Substitutions in an antibody against Enquatrovirus Gp21

The surface of Enquatrovirus Gp21 covered by this antibody Fv consisted mostly of loops, with a short helical segment and a little strand. It mixed aromatic and other nonpolar side chains with lysines and with the amides of asparagine and glutamine.

Target sequence: MKVNVLRRKKVPFFQINCGSCFQHDDDYYMKCSYQSKEHFYGVNLQTGHLFTFDNNDFVYPVTLEACIPDPLNK

Starting antibody: VH: EVQLVESGGGLVQPDGSLRLSCAVSGYSINNNAWWNWIRQTPGKGLEWVASVYSSGYTYYNPSVKGRITISRDGSKNTFYLQMNSLRAEDTAVYYCAKTDDDTYYWYFDVWGQGTLVTVSS VL: DIQLTQSPSSLSASVGDRVTITCRASKSVTYDDDNFLNWYQQKPGRAPKLLIYAASDLESGVPSRFSGSGSGTDFTLTISSLQPEDFATYYCQQSFSYPLTFGQGTKVEIK

Structure prediction before any mutation:
Amino acid sequence: MKVNVLRRKKVPFFQINCGSCFQHDDDYYMKCSYQSKEHFYGVNLQTGHLFTFDNNDFVYPVTLEACIPDPLNK
Amino acid sequence: EVQLVESGGGLVQPDGSLRLSCAVSGYSINNNAWWNWIRQTPGKGLEWVASVYSSGYTYYNPSVKGRITISRDGSKNTFYLQMNSLRAEDTAVYYCAKTDDDTYYWYFDVWGQGTLVTVSS
Amino acid sequence: DIQLTQSPSSLSASVGDRVTITCRASKSVTYDDDNFLNWYQQKPGRAPKLLIYAASDLESGVPSRFSGSGSGTDFTLTISSLQPEDFATYYCQQSFSYPLTFGQGTKVEIK
């Protein structure tokens, strides 16, 4: 599958909504509702690893959907 | 038609505490949006204080040094600013304001009328 | 923190004049073509009112005599033909960098 990334808007991480997805450095993340005094988090959707983000990191907001695969998939 | 109304301002002693309320009408605070507090003084102008998302997620201006807590109550369609250890520099008009979360420009498109907080010395 | 400095701090003008207000950021508030810079009008005793977002996009219900331009660190609000109801203080605000910050304001008065 070829993914064409047309010109897209980057926004600072602090503007991403909790539970919304974003792309950073070719990986896809979800902004976590968990926060600490010092750290703000996104979970890598491919690996499940928890990462910290600087509020001023610029990321691509994305809309993603999860699907249950069709068992008859070729 | 969205309206925000602040309440709870008044005179308070230094090192005292005060809770401000922002009652929202014409829009559910459970809808995706940021709910903000901004304060204004003649000396420092407009200063963003804190924001809370519909989920309860929060941001604070580092300048408020952990003395301030923003919160929300979806059942009352109201969000709050708890201020502790108040200082003379906290004297200001406090506004609540709404930000739509889908533009990513974080502008304040609906404002309340403001409530005055005076910290006496 | 990004500091926003407005010029002039105040001005006097007549009805019908073209008015220009500048906002200078201590660091760029532009990423690619997106300008994270908004403008507000505040009348005495009233809350600020959003005029312009993204440097140049007019908020619904705002008269077309208001316009915004600029990028990077330098932005301009223009009122093409000043009306009596435009006497107010004008503020810029950035959302490029946490924490959110405002300019100190520009007061527009009638001559």
């Amino acid at each position: 599958m070829k993914v064409n990334v047309l010109r897209r808007k980057k926004v600072p991480f602090f503007q991403i909504n909790c539970g919304s997805c974003f792309q950073h450095d070719d990986d896809y993340y979800m902004k976590c509702s968990y926060q600490s005094k010092e750290h703000f988090y996104g979970v890598n959707l491919q690996t499940g690893h928890l990462f910290t983000f600087d509020n001023n990191d610029f990321v691509y907001p994305v809309t993603l959907e999860a699907c249950i695969p069709d068992p008859l998939n070729k | 038609e969205v309206q925000l109304v602040e309440s709870g301002g008044g005179l308070v002693q230094p090192d005292g505490s005060l809770r401000l309320s922002c009652a929202v009408s014409g829009y559910s605070i459970n809808n995706n949006a940021w709910w903000n507090w901004i304060r204004q003084t003649p000396g420092k102008g407009l200063e963003w204080v804190a924001s809370v998302y519909s989920s309860g997620y929060t941001y604070y201006n580092p300048s408020v040094k952990g003395r301030i807590t923003i919160s929300r109550d979806g059942s009352k369609n109201t969000f709050y600013l708890q201020m502790n250890s108040l200082r003379a520099e906290d004297t200001a008009v406090y506004y609540c304001a709404k930000t739509d979360d889908d533009t990513y420009y974080w502008y304040f498109d609906v404002w309340g009328q403001g409530t005055l907080v005076t910290v006496s010395s | 923190d990004i500091q926003l400095t407005q010029s002039p701090s105040s001005l006097s003008a007549s009805v019908g004049d073209r008015v220009t207000i500048t906002c200078r950021a201590s660091k760029s508030v532009t990423y690619d073509d997106d300008n994270f810079l908004n403008w507000y009008q505040q009348k005495p005793g009233r809350a600020p009112k959003l005029l312009i977002y993204a440097a140049s996009d007019l908020e619904s219900g705002v008269p077309s005599r208001f316009s915004g331009s600029g990028s990077g660190t330098d932005f301009t609000l223009t009122i093409s033909s000043l009306q009596p109801e435009d006497f107010a203080t004008y503020y810029c605000q950035q959302s490029f960098s946490y924490p959110l910050t405002f300019g100190q304001g520009t007061k527009v008065e009638i001559k």

All structures and binding effects described here were computed, and none has been checked by experiment. The prefixes H: and L: mark the antibody's heavy and light chains, and residues without a prefix belong to Gp21. Numbering is sequential along each chain and follows no antibody scheme. Each candidate added one substitution to the working design, meaning the best design found up to that point.

H:Y57F removed the hydroxyl from a tyrosine in CDR-H2, and computed binding went up. The tyrosine had rested against C18, K31, S33 and Q35. Phenylalanine kept those neighbors and also reached F40, which suggests that a ring without the polar tip fitted more readily beside the target's own aromatic side chain. This candidate became the working design.

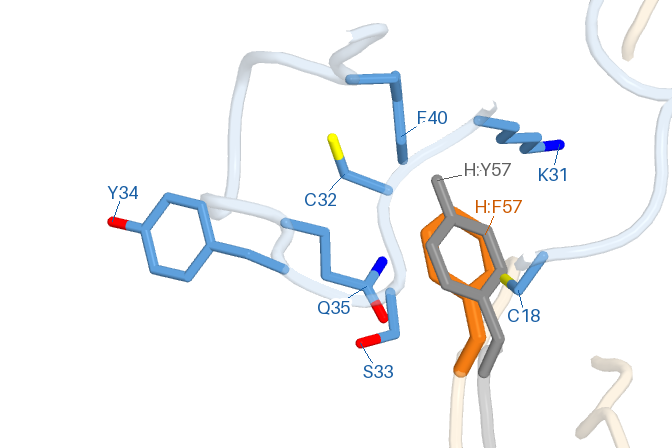
H:Y57F among target residues C18, K31, S33, Q35 and F40, with the old side chain in gray, the new one in orange and the target's residues in blue. Dashes in these pictures mark polar contacts in a single prediction; the text goes by what most predictions agree on, which may be fewer bonds.

H:Y53R, also in CDR-H2, underperformed in silico by a wide margin. Tyrosine had lain against N17 and C18, whereas the flexible, charged arginine found no lasting partner. The antibody shifted on the target, gaining some light-chain contacts but losing the hydrogen bonds from H:W34 to N17 and from H:Y59 to the F14 backbone. The ring, which probably helped to seat the heavy chain, was retained.

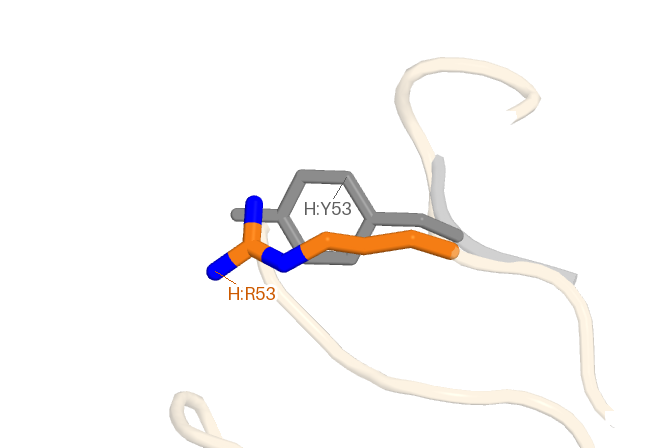
H:Y53R, with the previous antibody superimposed on the new pose.

With H:T58Q in the same loop, computed binding stayed about level. Threonine had hydrogen-bonded to Q35 through both its backbone and its side chain. Glutamine preserved only the backbone bond, while elsewhere L:S95 gained a hydrogen bond to Q15. The loss and gain may have offset each other, and the working design kept threonine.

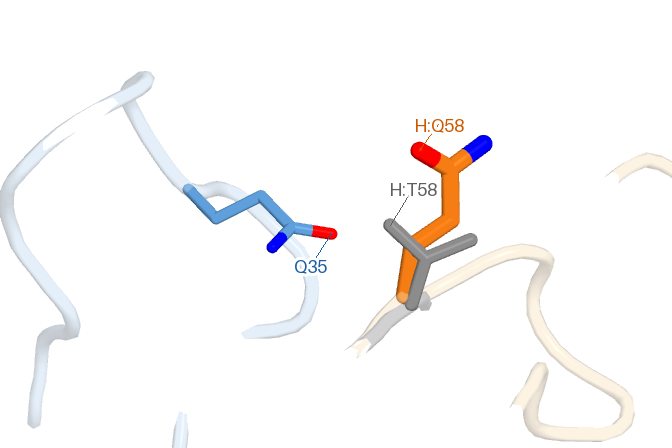
H:T58Q beside target residue Q35.

L:Y98L exchanged an aromatic side chain in CDR-L3 for a smaller aliphatic one, and it outperformed the working design in silico. Like tyrosine, leucine touched F14 and N55 and made a backbone hydrogen bond to N56. Nearby, L:S97 went from hydrogen bonding with N56 to lying against it, and H:Y59 lost its bond to N55. These contacts did not readily explain the gain, though a compact nonpolar group may have fitted better beside F14. The substitution was carried forward.

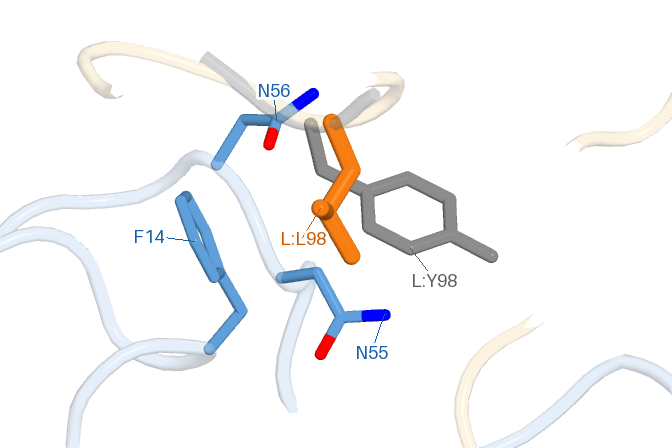
L:Y98L with target residues F14, N55 and N56.

L:D34S in CDR-L1 made little difference to computed binding. Aspartate had sat against K9, which the shorter, neutral serine only grazed, and the hydrogen bond from H:Y105 to K9 also disappeared. These contacts with the lysine apparently contributed little, as is common with long, mobile side chains. Aspartate stayed in the working design.

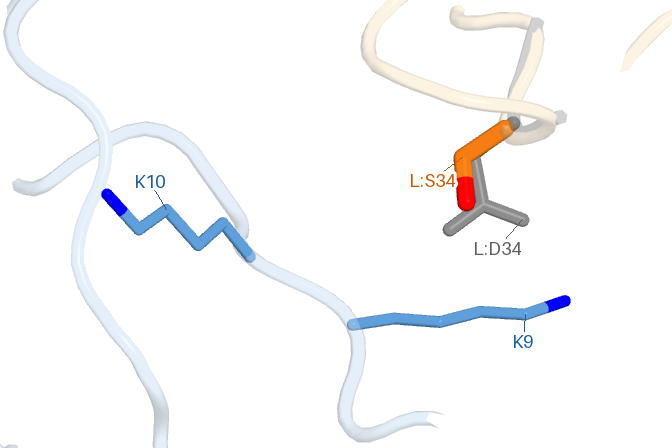
L:D34S near target residues K9 and K10.

H:D101G removed a side chain from CDR-H3, and the candidate roughly matched the working design in silico. Aspartate had leaned on N17 and hydrogen-bonded to it through both side chain and backbone. Glycine kept the backbone bond, and H:N32 picked up a bond to N17, perhaps compensating. The carboxylate thus seemed dispensable, but its removal brought no advantage and was not adopted.

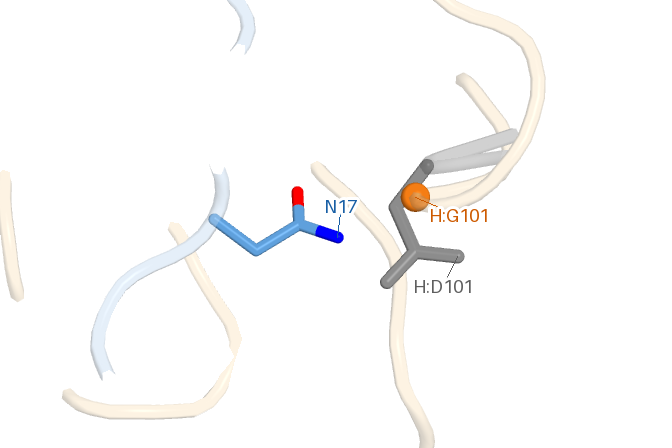
H:D101G next to target residue N17.

When L:L98N placed an amide in CDR-L3, computed binding went down. Asparagine still touched F14 and kept the backbone bond to N56, but it lost leucine's contact with N55, and L:S97 returned to hydrogen bonding with N56. Because the two side chains are similar in size, the loss of nonpolar surface was a likely cause. Leucine remained.

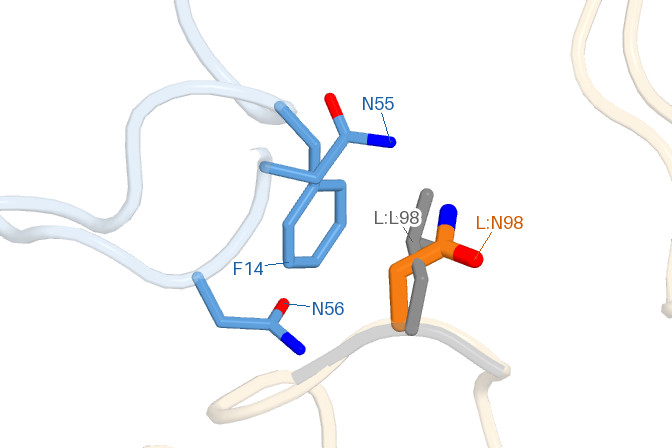
L:L98N with target residues F14, N55 and N56.

H:D101Q put a longer, neutral side chain in CDR-H3, and computed binding went up. The residue changed partners: aspartate had engaged N17, whereas glutamine hydrogen-bonded to both the backbone and the side chain of Q15. Bonds also formed from H:S55 to S33 and from H:Y59 to N55. Since glycine had removed the charge without benefit, the gain more plausibly came from glutamine's reach and its ability to donate as well as accept hydrogen bonds. It joined H:Y57F and L:Y98L in the working design.

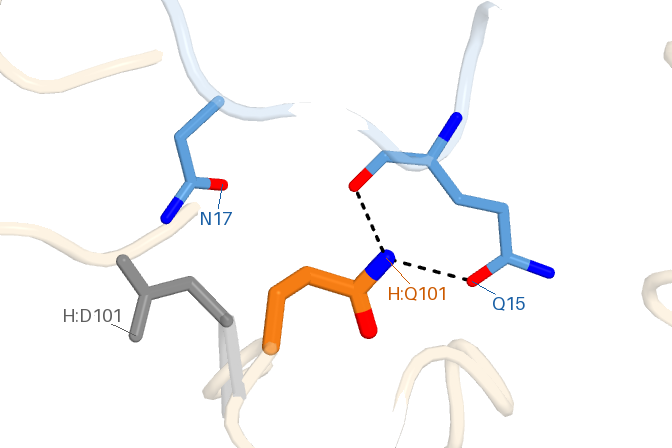
H:D101Q with target residues Q15 and N17.

H:F57H, back in CDR-H2, left computed binding essentially unchanged. Histidine stayed against C18, Q35 and F40, gave up the contact with K31, and hydrogen-bonded to Q35 and the S33 backbone. Meanwhile, H:T58 lost its side-chain bond to Q35 and H:Y59 let go of N55, so the new polar contacts appeared to be an even trade. Phenylalanine was kept.

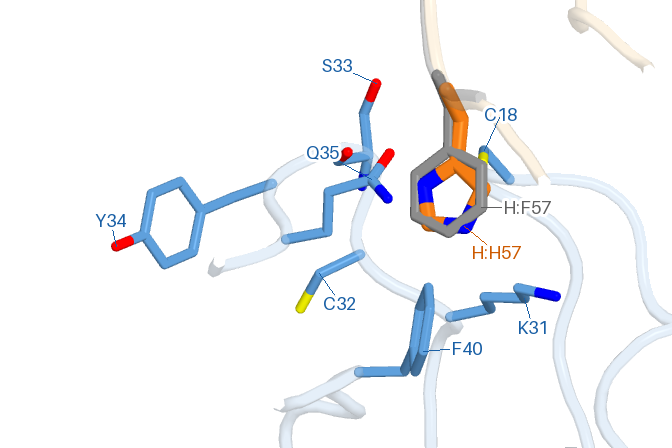
H:F57H among target residues C18, K31, S33, Q35 and F40.

L:F36Y added a hydroxyl to a ring in CDR-L1 and performed on a par with the working design in silico. Phenylalanine had covered V11, P12 and F58. Tyrosine held on to P12 and F58 but exchanged the V11 contact for a hydrogen bond to the K10 backbone. A hydroxyl must give up water to form such a bond, which may explain the lack of net gain. The substitution was set aside.

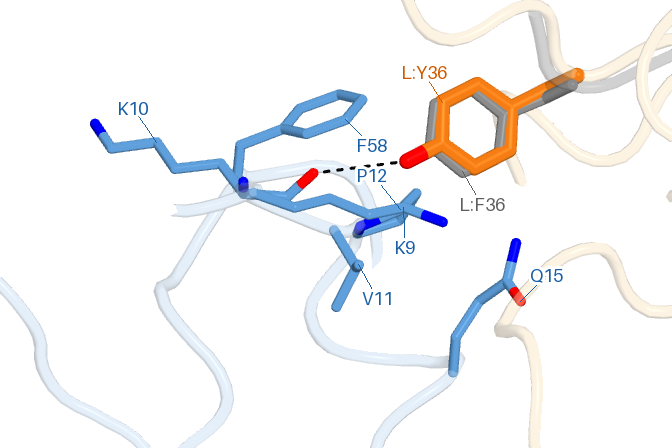
L:F36Y near target residues K10, V11, P12 and F58.

With L:F36L at the same position, computed binding went down sharply. Leucine reached F58 but neither V11 nor P12. The effects extended to the heavy chain, where H:Q101 lost its bonds to Q15 and H:S55 its bond to S33, and a new salt bridge between L:D34 and K9 did not make up the difference. Together with the tolerated tyrosine, this suggested that the patch needed the breadth of an aromatic ring. Phenylalanine stayed.

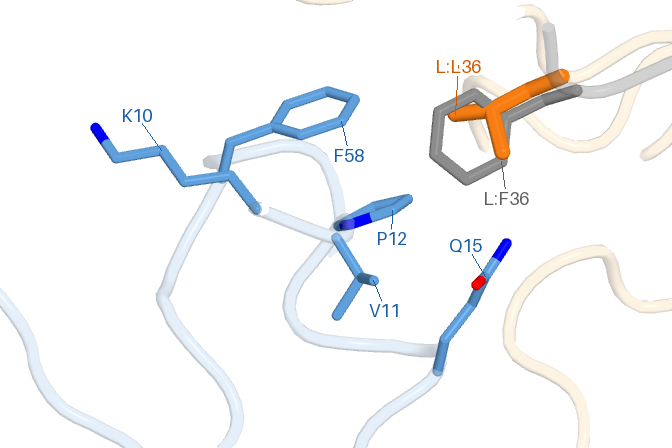
L:F36L near target residues V11, P12, Q15 and F58.

L:F96D introduced an acid into CDR-L3 and badly underperformed in silico. Phenylalanine had rested on F58, while aspartate merely brushed F14, N56 and F58. Hydrogen bonds from H:W34 to N17 and from H:S55 to S33 were lost, although H:Y53 gained one to N17 and L:D34 formed a salt bridge with K9. A small charged group was probably a poor cover for the target's aromatic surface, and the candidate was dropped.

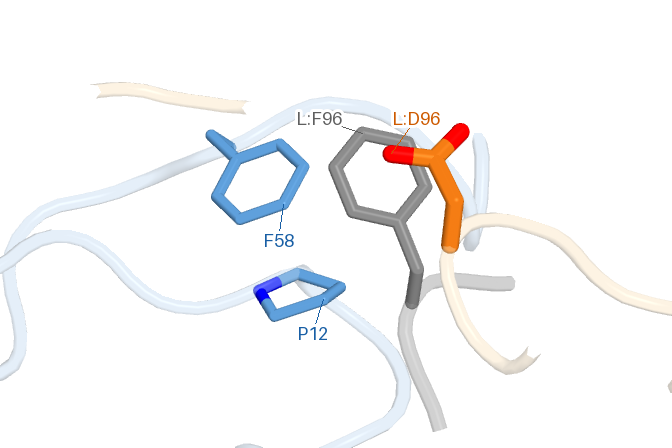
L:F96D beside target residues P12 and F58.

After L:D33Y in CDR-L1, computed binding held about steady. Aspartate had both touched R7 and formed a salt bridge with it, and tyrosine preserved the contact without the charge pairing. Either the salt bridge was worth little or a ring lying against arginine replaced it adequately. The working design did not change.

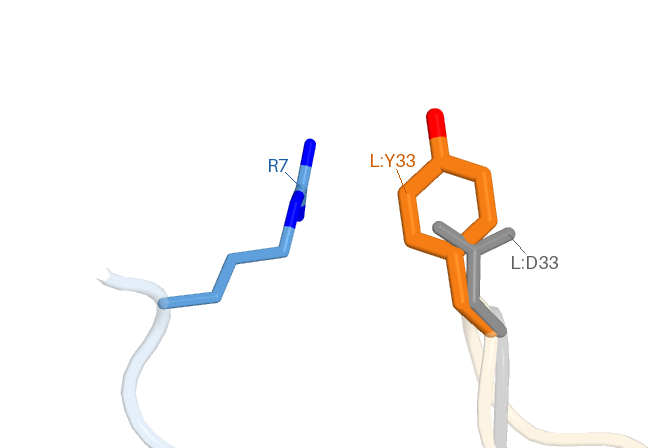
L:D33Y next to target residue R7.

L:L98N was tried again, now alongside H:Q101, and computed binding went down steeply. Asparagine once more kept F14 and lost N55, but this time the backbone hydrogen bond to N56 vanished too, and L:S97 left N56 without forming a replacement bond. This wider loosening of CDR-L3 may explain why the same substitution cost more in a different background. Leucine was again retained.

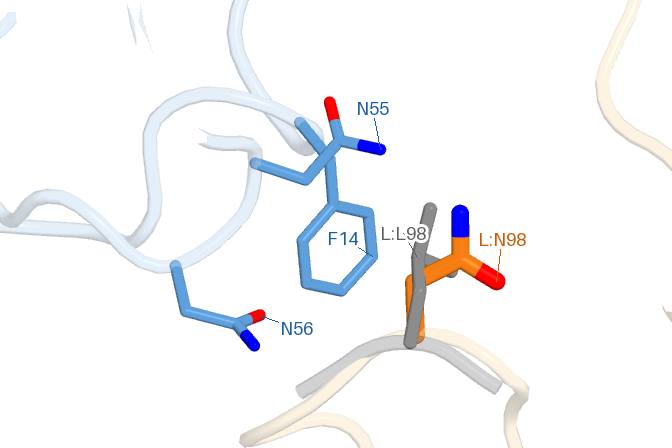
L:L98N with target residues F14, N55 and N56.

H:W106E replaced a large ring in CDR-H3 with an acid, and the candidate underperformed in silico. Tryptophan had spanned F14 and Q15, with a backbone hydrogen bond to the latter, whereas glutamate touched only F14. Both H:Q101 and H:Y105 also lost their bonds to Q15, suggesting that the indole helped to hold the loop around that residue. The working design kept tryptophan.

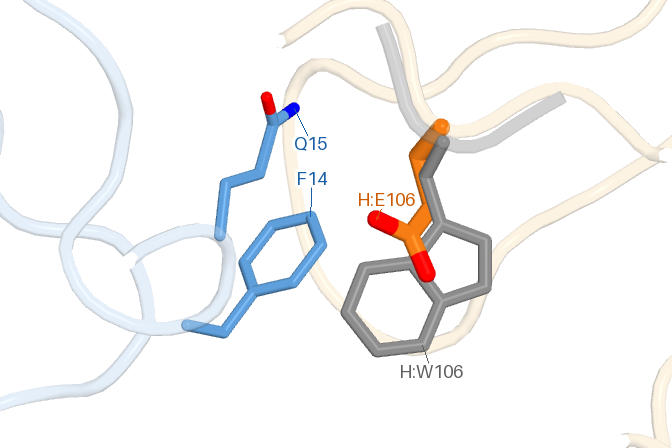
H:W106E with target residues F14 and Q15.

L:L98E brought a negative charge to CDR-L3, and computed binding went down. Glutamate preserved the F14 contact and the backbone bond to N56, but hydrogen-bonded to N55 where leucine had nestled against it. Elsewhere, H:T58 lost its side-chain bond to Q35. As with asparagine, a polar group seemed less suited to this spot than leucine, even with an added hydrogen bond, and the substitution was not kept.

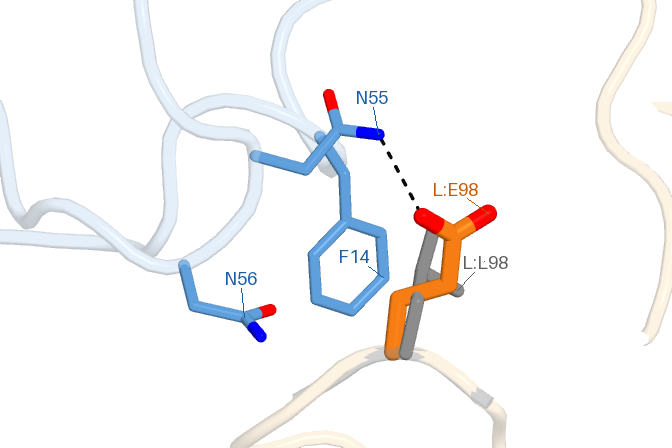
L:L98E with target residues F14, N55 and N56.

The best design overall combined H:Y57F, H:D101Q and L:Y98L. It far outperformed the starting antibody in silico, and its interface was predicted with confidence.

Final antibody: VH: EVQLVESGGGLVQPDGSLRLSCAVSGYSINNNAWWNWIRQTPGKGLEWVASVYSSGFTYYNPSVKGRITISRDGSKNTFYLQMNSLRAEDTAVYYCAKTDQDTYYWYFDVWGQGTLVTVSS VL: DIQLTQSPSSLSASVGDRVTITCRASKSVTYDDDNFLNWYQQKPGRAPKLLIYAASDLESGVPSRFSGSGSGTDFTLTISSLQPEDFATYYCQQSFSLPLTFGQGTKVEIK

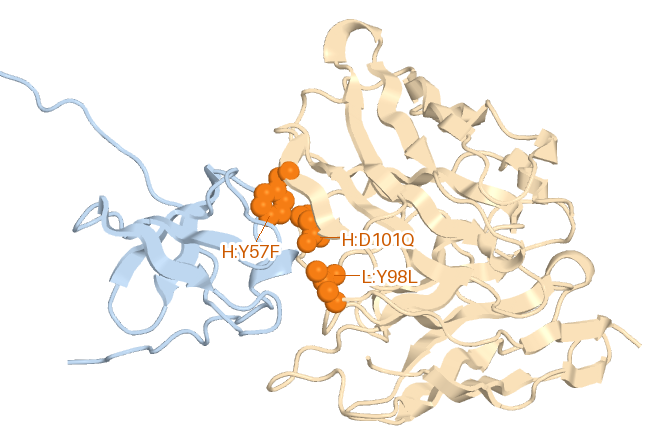
The final complex, with Gp21 in pale blue, the antibody in pale orange and the side chains changed from the start as orange spheres.

The predictions favored a binder that surrounded F14 with nonpolar groups and supplied hydrogen bonds to Q15. That meant tryptophan at H:106, touching both residues, glutamine at H:101 to reach Q15, and leucine at L:98, where tyrosine, asparagine and glutamate all did less well. They also favored rings on either side: phenylalanine or tyrosine at L:36 over P12 and F58, phenylalanine at L:96 against F58, and tyrosine at H:53 against N17 and C18. At H:57, the preferred rings were phenylalanine and histidine, both of which reached F40. H:Y59, H:Y104 and H:Y105 also made extensive modeled contacts, but were never varied.

The substitutions tried at H:58, L:33 and L:34 had little predicted effect. The changes to avoid, according to the models, were shrinking the ring at L:36 to leucine and placing charged or small polar groups where aromatic or aliphatic side chains covered the target. New hydrogen bonds or salt bridges did not restore computed binding once that close fit was lost.